Engineer: This site on molybdopterin adenylyltransferase from Actinomycetales combines greasy strands and helices with exposed backbone and a few charges. How does a nanobody cover the hydrocarbon while satisfying the polar groups?

The target sequence: MSVAAIPESADILETEIRDALGAGARFILVLGGSGFGVGNYAPEVVRSLVEVEIPGIAEQIRAHGLTNTPLSGLSREVVGVTARDSSGALLVSSPGSRGGALDTLEVVTPLLGAIFHQLDEER

The starting nanobody: DVQLVESGGGLVHPGGSLRLSCAASGRTDNIADVGWFRQAPGKDREFVAAISFILDSTYYADSVQGRFTISRDNDKNSVYLQMNSLKPEDTAVYYCAARNLIIFNFPPGTFAYWGRGTQVTVSS

The predicted pose of the binder on its target:
Amino acid sequence: MSVAAIPESADILETEIRDALGAGARFILVLGGSGFGVGNYAPEVVRSLVEVEIPGIAEQIRAHGLTNTPLSGLSREVVGVTARDSSGALLVSSPGSRGGALDTLEVVTPLLGAIFHQLDEER
Amino acid sequence: DVQLVESGGGLVHPGGSLRLSCAASGRTDNIADVGWFRQAPGKDREFVAAISFILDSTYYADSVQGRFTISRDNDKNSVYLQMNSLKPEDTAVYYCAARNLIIFNFPPGTFAYWGRGTQVTVSS
């Protein structure tokens, strides 16, 4: 069994996220690429960059989207933090549509204070 | 897989105006932000203005606030920078850039796609 090469578009996305982290971004929402079809690698890229997944937030995003469309269940969002302390950033994969992105922000924005308080409180 | 092409640069006298255009093609449906950056000779690229397609909001560097206006035309997949009251200090190569990320600020390193740039020269 051979390991398939990572597609170039996934490498570009990873570089984009790593550059944003290096520039000090602590909350990064990745727009698009969260379905199951060809070219949808954002969940895999985000999963590879987080140290700890927070699957409950992803569940909240999909549940919120279900109030608008049953298609919300087809999305493969991943939510997690890149580290367990004040160096950590929150990464969120999001549906590519404007509506999906706004739904994601609506769920995540109220949680940001608690998430960063916990990361920054680490001793 | 996103291509950006700038146009509208040129030579203008101080106090004049120019309108820059950025045409996007390729896989443009997931673009979150489009920004304008500029680079004068011997200096780092600096942020000029940005528009968020998701938040429907615009952002400006302090040095251009009130003089420049960023806008978009969804029908033509284009973003514009209207530059009024131009000063010699605005002389630079202007770049259009795009990213698929929503984040708090606009460092050049967070933009994945860049145009080749268009020269703006403000001189007597």

Analyst: That depends on the side chain at each position. Structures and changes in binding here all come from prediction, not measurement. Numbering runs sequentially along each chain, with no antibody scheme.

Engineer: Take the start as the working design. What about proline in place of the binder's Ala32?

Analyst: Ala32, in CDR1, rests against target Leu31. With proline, the modelled interface deteriorates. The mutant has no reliable placement, so the cause is unclear, though proline may constrain this loop awkwardly.

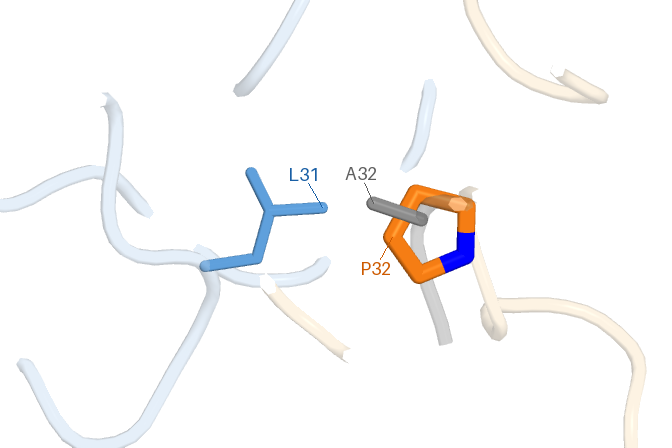
Proline in place of Ala32 near target Leu31, with the old side chain gray, the new one orange and target residues blue. The close-ups each come from a single predicted structure, whose polar contacts are dashed; only those that persist from model to model count as bonds in the text.

Engineer: And asparagine in place of Gly109, with lysine in place of Ala112?

Analyst: Both are in CDR3, where Gly109 grazes target Asp19 and Ala112 lies against target Glu16. The mutant comes out far behind in the prediction, its position uncertain. Lysine might seem a natural partner for glutamate, but either larger side chain could crowd the helix.

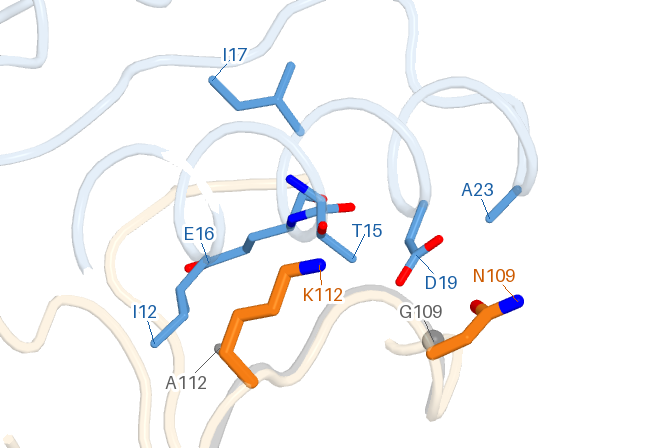
Lysine at 112 and asparagine at 109, laid onto the earlier design's pose, near target Glu16 and Asp19.

Engineer: What does isoleucine in place of Asn100 do?

Analyst: This CDR3 asparagine makes hydrogen bonds involving backbone with target Glu16 and Leu31. The modelled interaction gets weaker, and no dependable pose emerges. A purely hydrocarbon side chain may be a poor neighbor for the glutamate.

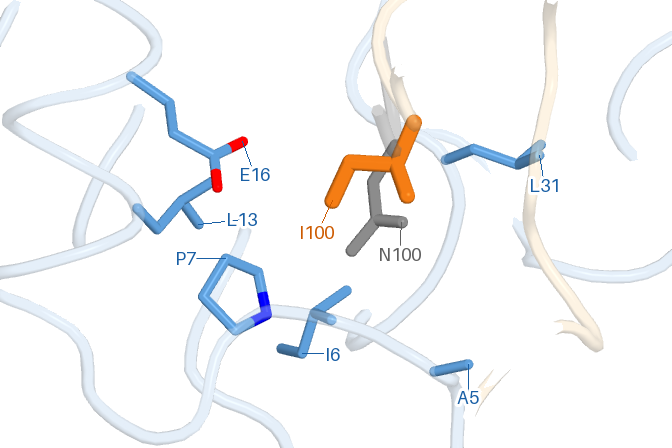
Isoleucine in place of Asn100, with target Leu13, Glu16 and Leu31.

Engineer: Suppose we put leucine in place of Asn30 and valine in place of Ile103.

Analyst: Asn30 in CDR1 touches target Gly32, while Ile103 in CDR3 covers target Ala25 and Ile28. The pair comes out behind in the prediction, without a trustworthy pose. Valine may leave a gap, but the leucine could equally be responsible.

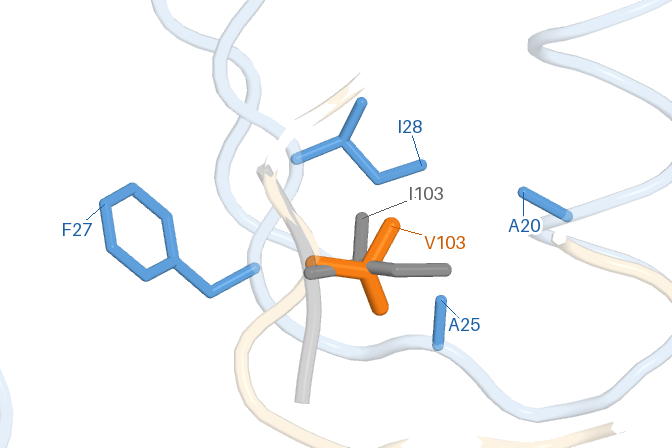
Valine in place of Ile103, with target Ala25 and Ile28.

Engineer: How about methionine in place of Ala32 and tyrosine in place of Leu101?

Analyst: Ala32 meets target Leu31, and Leu101 in CDR3 nestles among target Glu16, Ile17, Ile28 and Val30. The modelled interface deteriorates sharply, and the docking is uncertain. Tyrosine may be too bulky for that hollow between helix and strand, although methionine adds bulk too.

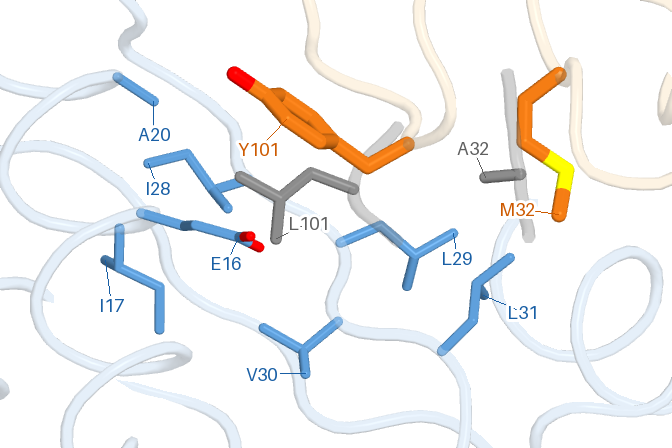
Tyrosine at 101 and methionine at 32, with target Ile17, Ile28, Val30 and Leu31.

Engineer: And tyrosine in place of Leu101 alongside isoleucine in place of Leu55?

Analyst: Leu101 occupies that hollow, while Leu55 in CDR2 only brushes target Leu105. The modelled interaction gets much weaker, with no settled pose. Suspicion falls on the tyrosine common to both mutants, though it never appears alone.

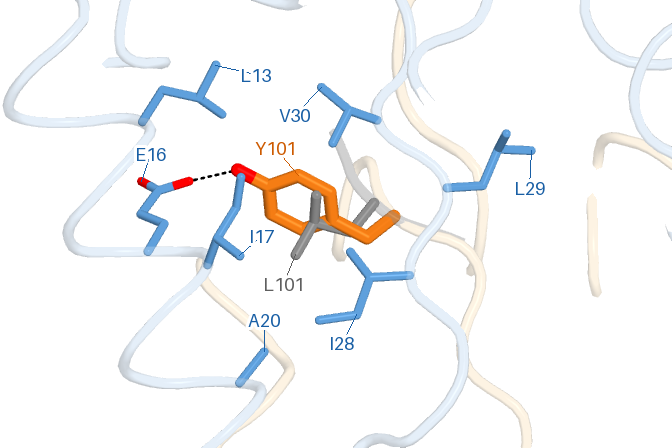
Tyrosine in place of Leu101, with target Glu16, Ile17, Ile28 and Val30.

Engineer: What happens with histidine in place of Tyr113?

Analyst: This CDR3 tyrosine has no lasting contact with the target. The modelled interface is essentially unchanged. Histidine makes no steady contact either, which probably explains the indifference. The start remains the working design.

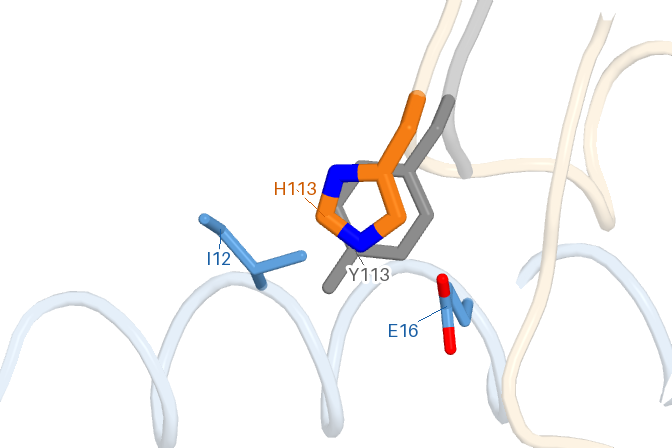
Histidine in place of Tyr113, with target Ile12 and Glu16.

Engineer: And threonine in place of Asn100?

Analyst: Asn100 has those backbone hydrogen bonds with target Glu16 and Leu31. The modelled interface improves greatly, and this becomes the working design. Threonine keeps both bonds and adds another to Glu16. Its short side chain probably holds a hydroxyl where the glutamate can accept it, something isoleucine, though similarly branched, cannot offer.

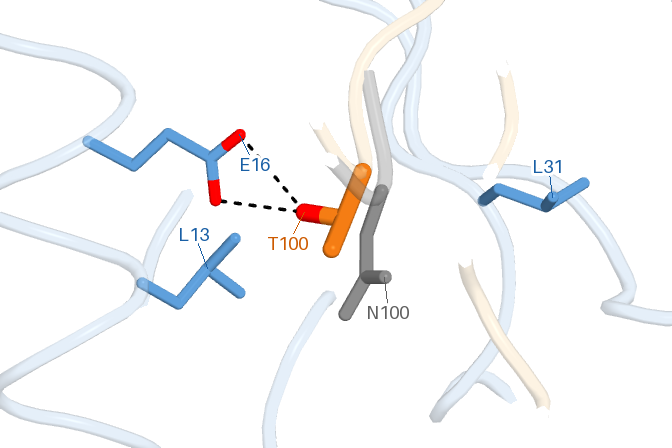
Threonine in place of Asn100, with target Leu13, Glu16 and Leu31.

Engineer: From there, what about leucine in place of Phe53 and phenylalanine in place of Ile103?

Analyst: Phe53 in CDR2 skims target Arg98, and Ile103 sits against target Ala25 and Ile28. The prediction puts this mutant far behind and cannot place it reliably. A ring may not fit where isoleucine does, or losing Phe53 may unsettle CDR2.

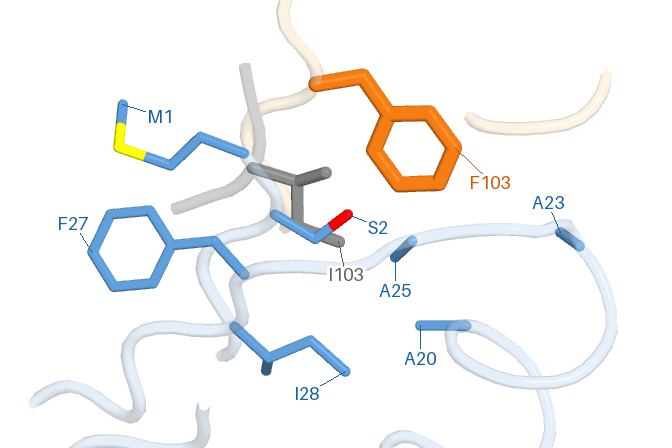
Phenylalanine in place of Ile103, with target Ala25, Phe27 and Ile28.

Engineer: What about serine in place of Thr100, plus methionine in place of Gly109?

Analyst: Thr100 bonds to target Glu16 and Leu31, while Gly109 lightly touches target Asp19, Ala20 and Ala23. The modelled interaction gets much weaker. Yet serine keeps threonine's hydrogen bonds, methionine meets Asp19 and Ala23, and binder Asn30 gains contact with target Gly32. Binder Ile103 does lose target Ala25, so methionine may displace the loop, or threonine's methyl may be missed.

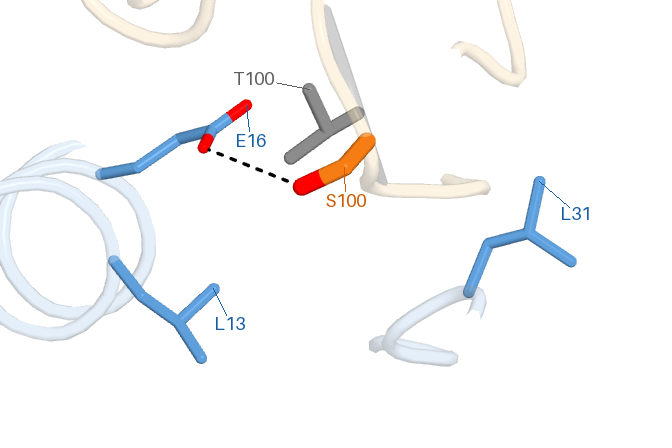
Serine in place of Thr100, with target Leu13, Glu16 and Leu31.

Engineer: Consider proline in place of Ala32 together with leucine in place of Ile102.

Analyst: Ala32 now only grazes target Leu31. Ile102, in CDR3, pairs backbone to backbone with target Leu29 and leans on it. This mutant comes out ahead in the prediction and becomes the working design. Leucine keeps those contacts and reaches target Leu105, while proline settles against Leu31, although Thr100 loses its backbone bond there. Better hydrophobic coverage is a plausible cause. Proline alone hurts the starting design, so either leucine outweighs it or the changed surroundings suit it.

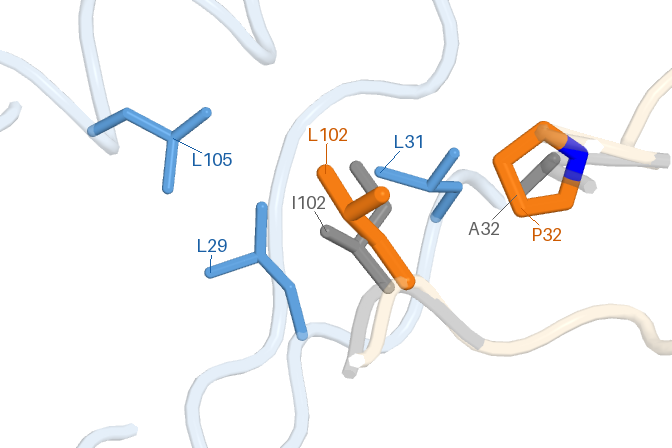
Leucine at 102 and proline at 32, with target Leu29, Leu31 and Leu105.

Engineer: How does proline in place of Ile54 fare, with alanine in place of Thr110?

Analyst: Ile54 in CDR2 contacts target Leu31, Arg98, Ala101 and Leu102, and has a backbone hydrogen bond with Arg98. Thr110 in CDR3 rests on target Ala20. The modelled interface deteriorates badly, leaving the pose in doubt. Proline could distort CDR2 and alanine offers less surface, but their effects cannot be separated.

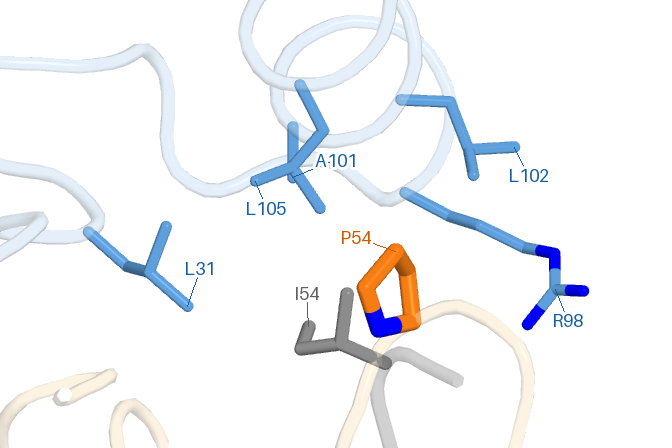
Proline in place of Ile54, with target Leu31, Arg98, Ala101 and Leu102.

Engineer: And phenylalanine in place of Leu101, with proline in place of Gly109?

Analyst: Leu101 fills the hollow by target Ile17, Ile28 and Val30, and Gly109 skirts the helix around target Ala20. These mutations land far behind in the prediction, with no credible pose. This ring has no hydroxyl, so bulk may be the problem it shares with tyrosine. Proline could also disrupt a turn that needs glycine.

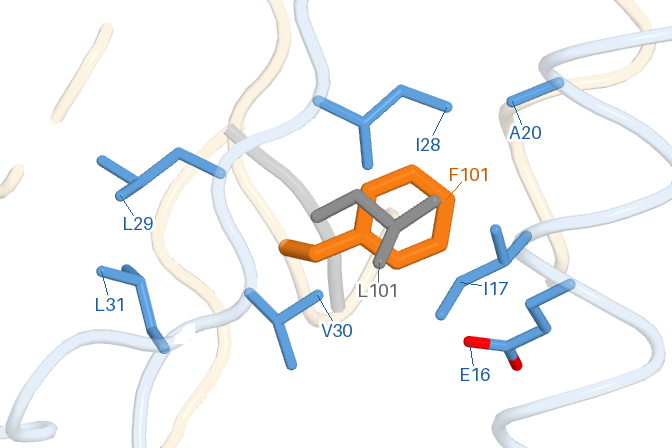
Phenylalanine in place of Leu101, with target Glu16, Ile17, Ile28 and Val30.

Engineer: What of glutamate in place of Ile54 and leucine in place of Ile103?

Analyst: Ile54 lies against target Arg98 and the hydrophobic residues around it, and Ile103 against target Ala25 and Ile28. The modelled interaction gets far weaker, and the placement is unreliable. Despite the arginine, glutamate would bring charge into a greasy patch, and binder Asp56 already supplies a salt bridge to Arg98. Leucine's different branching may cost something too.

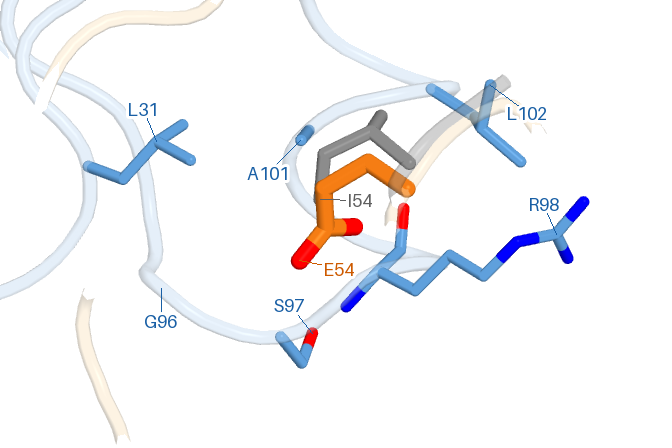
Glutamate in place of Ile54, laid onto the earlier design's pose, with target Leu31, Arg98, Ala101 and Leu102.

Engineer: Take methionine in place of Arg27 and phenylalanine in place of the binder's Leu102.

Analyst: Arg27 in CDR1 makes no steady target contact, while Leu102 touches target Leu29 and Leu105. The modelled interface improves, giving a new working design. Phenylalanine keeps both contacts and the backbone bond to Leu29. Binder Asn30 gains target Leu31, while binder Phe104 loses Leu105. Methionine stays clear of the target, so the ring is the likelier contributor, perhaps by covering the leucines more fully, though this pair cannot prove it.

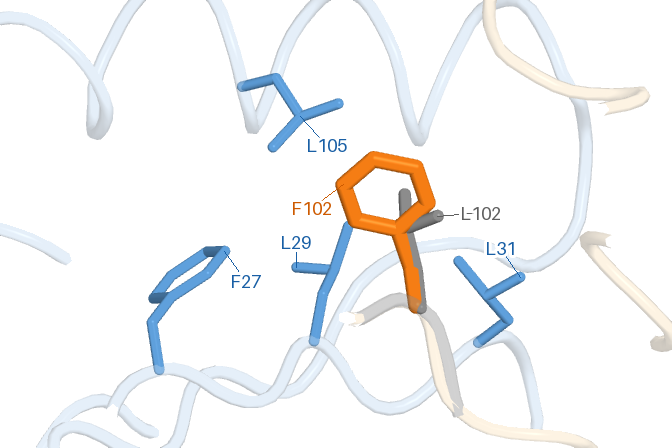
Phenylalanine in place of binder Leu102, with target Phe27, Leu29, Leu31 and Leu105.

Engineer: What about methionine in place of both Ile54 and Phe102?

Analyst: Ile54 meets target Arg98, Ala101 and Leu102, and Phe102 meets target Leu29 and Leu105. The double mutant comes out well behind in the prediction, a large loss with no secure pose. Methionine is hydrophobic but flexible, so shape may matter at one or both positions.

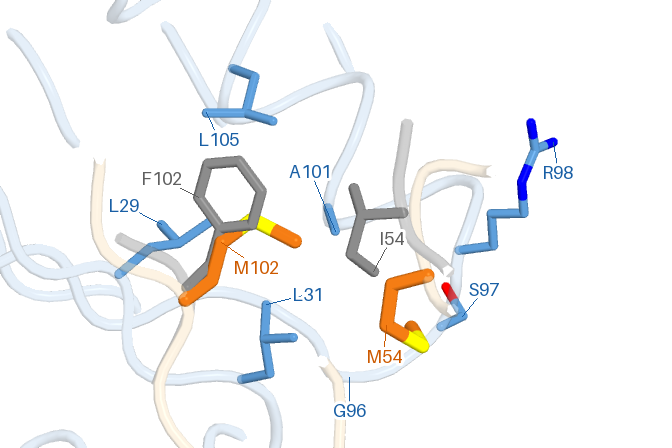
Methionines at 102 and 54, with target Leu29, Arg98, Ala101 and Leu105.

Engineer: And isoleucine in place of Phe102, by itself?

Analyst: The ring spans target Leu29 and Leu105. Without it, the modelled interaction gets weaker. Isoleucine keeps Leu29 and its backbone bond but trades Leu105 for Leu31. Binder Ile54 shifts from target Ala101 and Leu102 toward Leu31, and binder Phe53 loses a backbone bond with target Arg98. Binder Phe104 regaining Leu105 and Thr100 leaning on target Glu16 do not compensate. This isolates phenylalanine's advantage over isoleucine, probably its reach toward the helix.

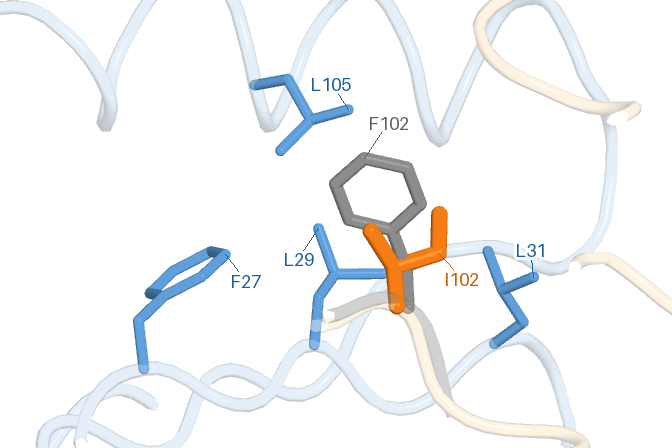
Isoleucine in place of Phe102, with target Phe27, Leu29, Leu31 and Leu105.

Engineer: What does asparagine in place of Thr100 do in this setting?

Analyst: Thr100 is hydrogen bonded to target Glu16 through both backbone and side chain. The modelled interface deteriorates steeply. Asparagine keeps the backbone bond, touches target Ala5 and restores the bond to target Leu31, but loses the extra bond to Glu16. Among other shifts, binder Asn30 and Pro32 leave Leu31. The hydroxyl's bond appears to matter more than the contacts gained.

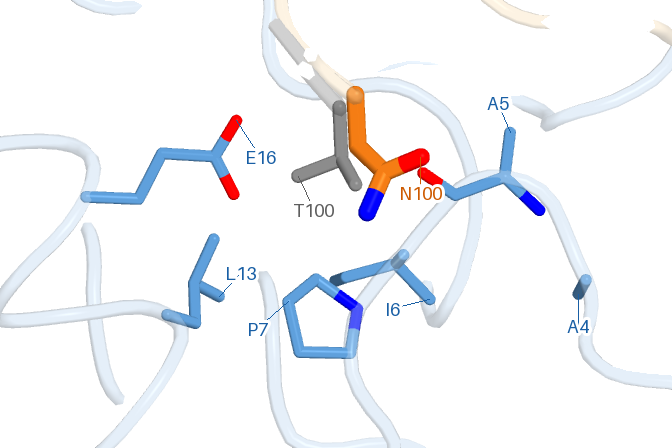
Asparagine in place of Thr100, with target Ala5, Leu13 and Glu16.

Engineer: Which design is best overall?

Analyst: The working design carrying Met27, Pro32, Thr100 and Phe102. It comes out far ahead of the start in the prediction, with a confidently modelled interface.

Its sequence: DVQLVESGGGLVHPGGSLRLSCAASGMTDNIPDVGWFRQAPGKDREFVAAISFILDSTYYADSVQGRFTISRDNDKNSVYLQMNSLKPEDTAVYYCAARTLFIFNFPPGTFAYWGRGTQVTVSS

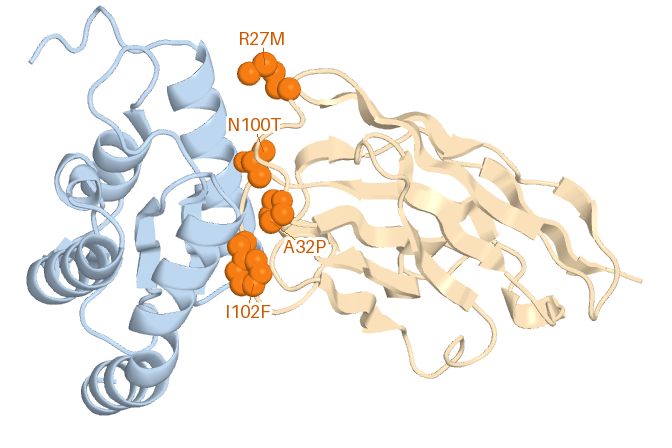
The whole final complex, with the target pale blue, the binder pale orange and side chains that differ from the start as orange spheres.

Engineer: So what does this target want from a binder?

Analyst: The predictions favor a CDR3 that runs along the target's strand with closely fitted side chains. At binder position 100 they favor threonine, hydrogen bonding to target Glu16. Leucine at 101 fills the hollow by target Ile17, Ile28 and Val30. Phenylalanine at 102 pairs its backbone with target Leu29 and reaches Leu105. Isoleucine at 103 covers target Ala25 and Ile28, with binder Phe104 against target Phe27.

In CDR2, they favor keeping Ile54 against the helix bearing target Arg98, with Asp56 supplying the salt bridge. In CDR1, Asn30 and Pro32 touch target Leu31, though proline is favored only in combination.

They disfavor asparagine or isoleucine at binder position 100, and isoleucine at 102. Rings at 101, replacements for Ile54 or Ile103, and anything larger than glycine at 109 also look best avoided, though that evidence comes only from paired mutations.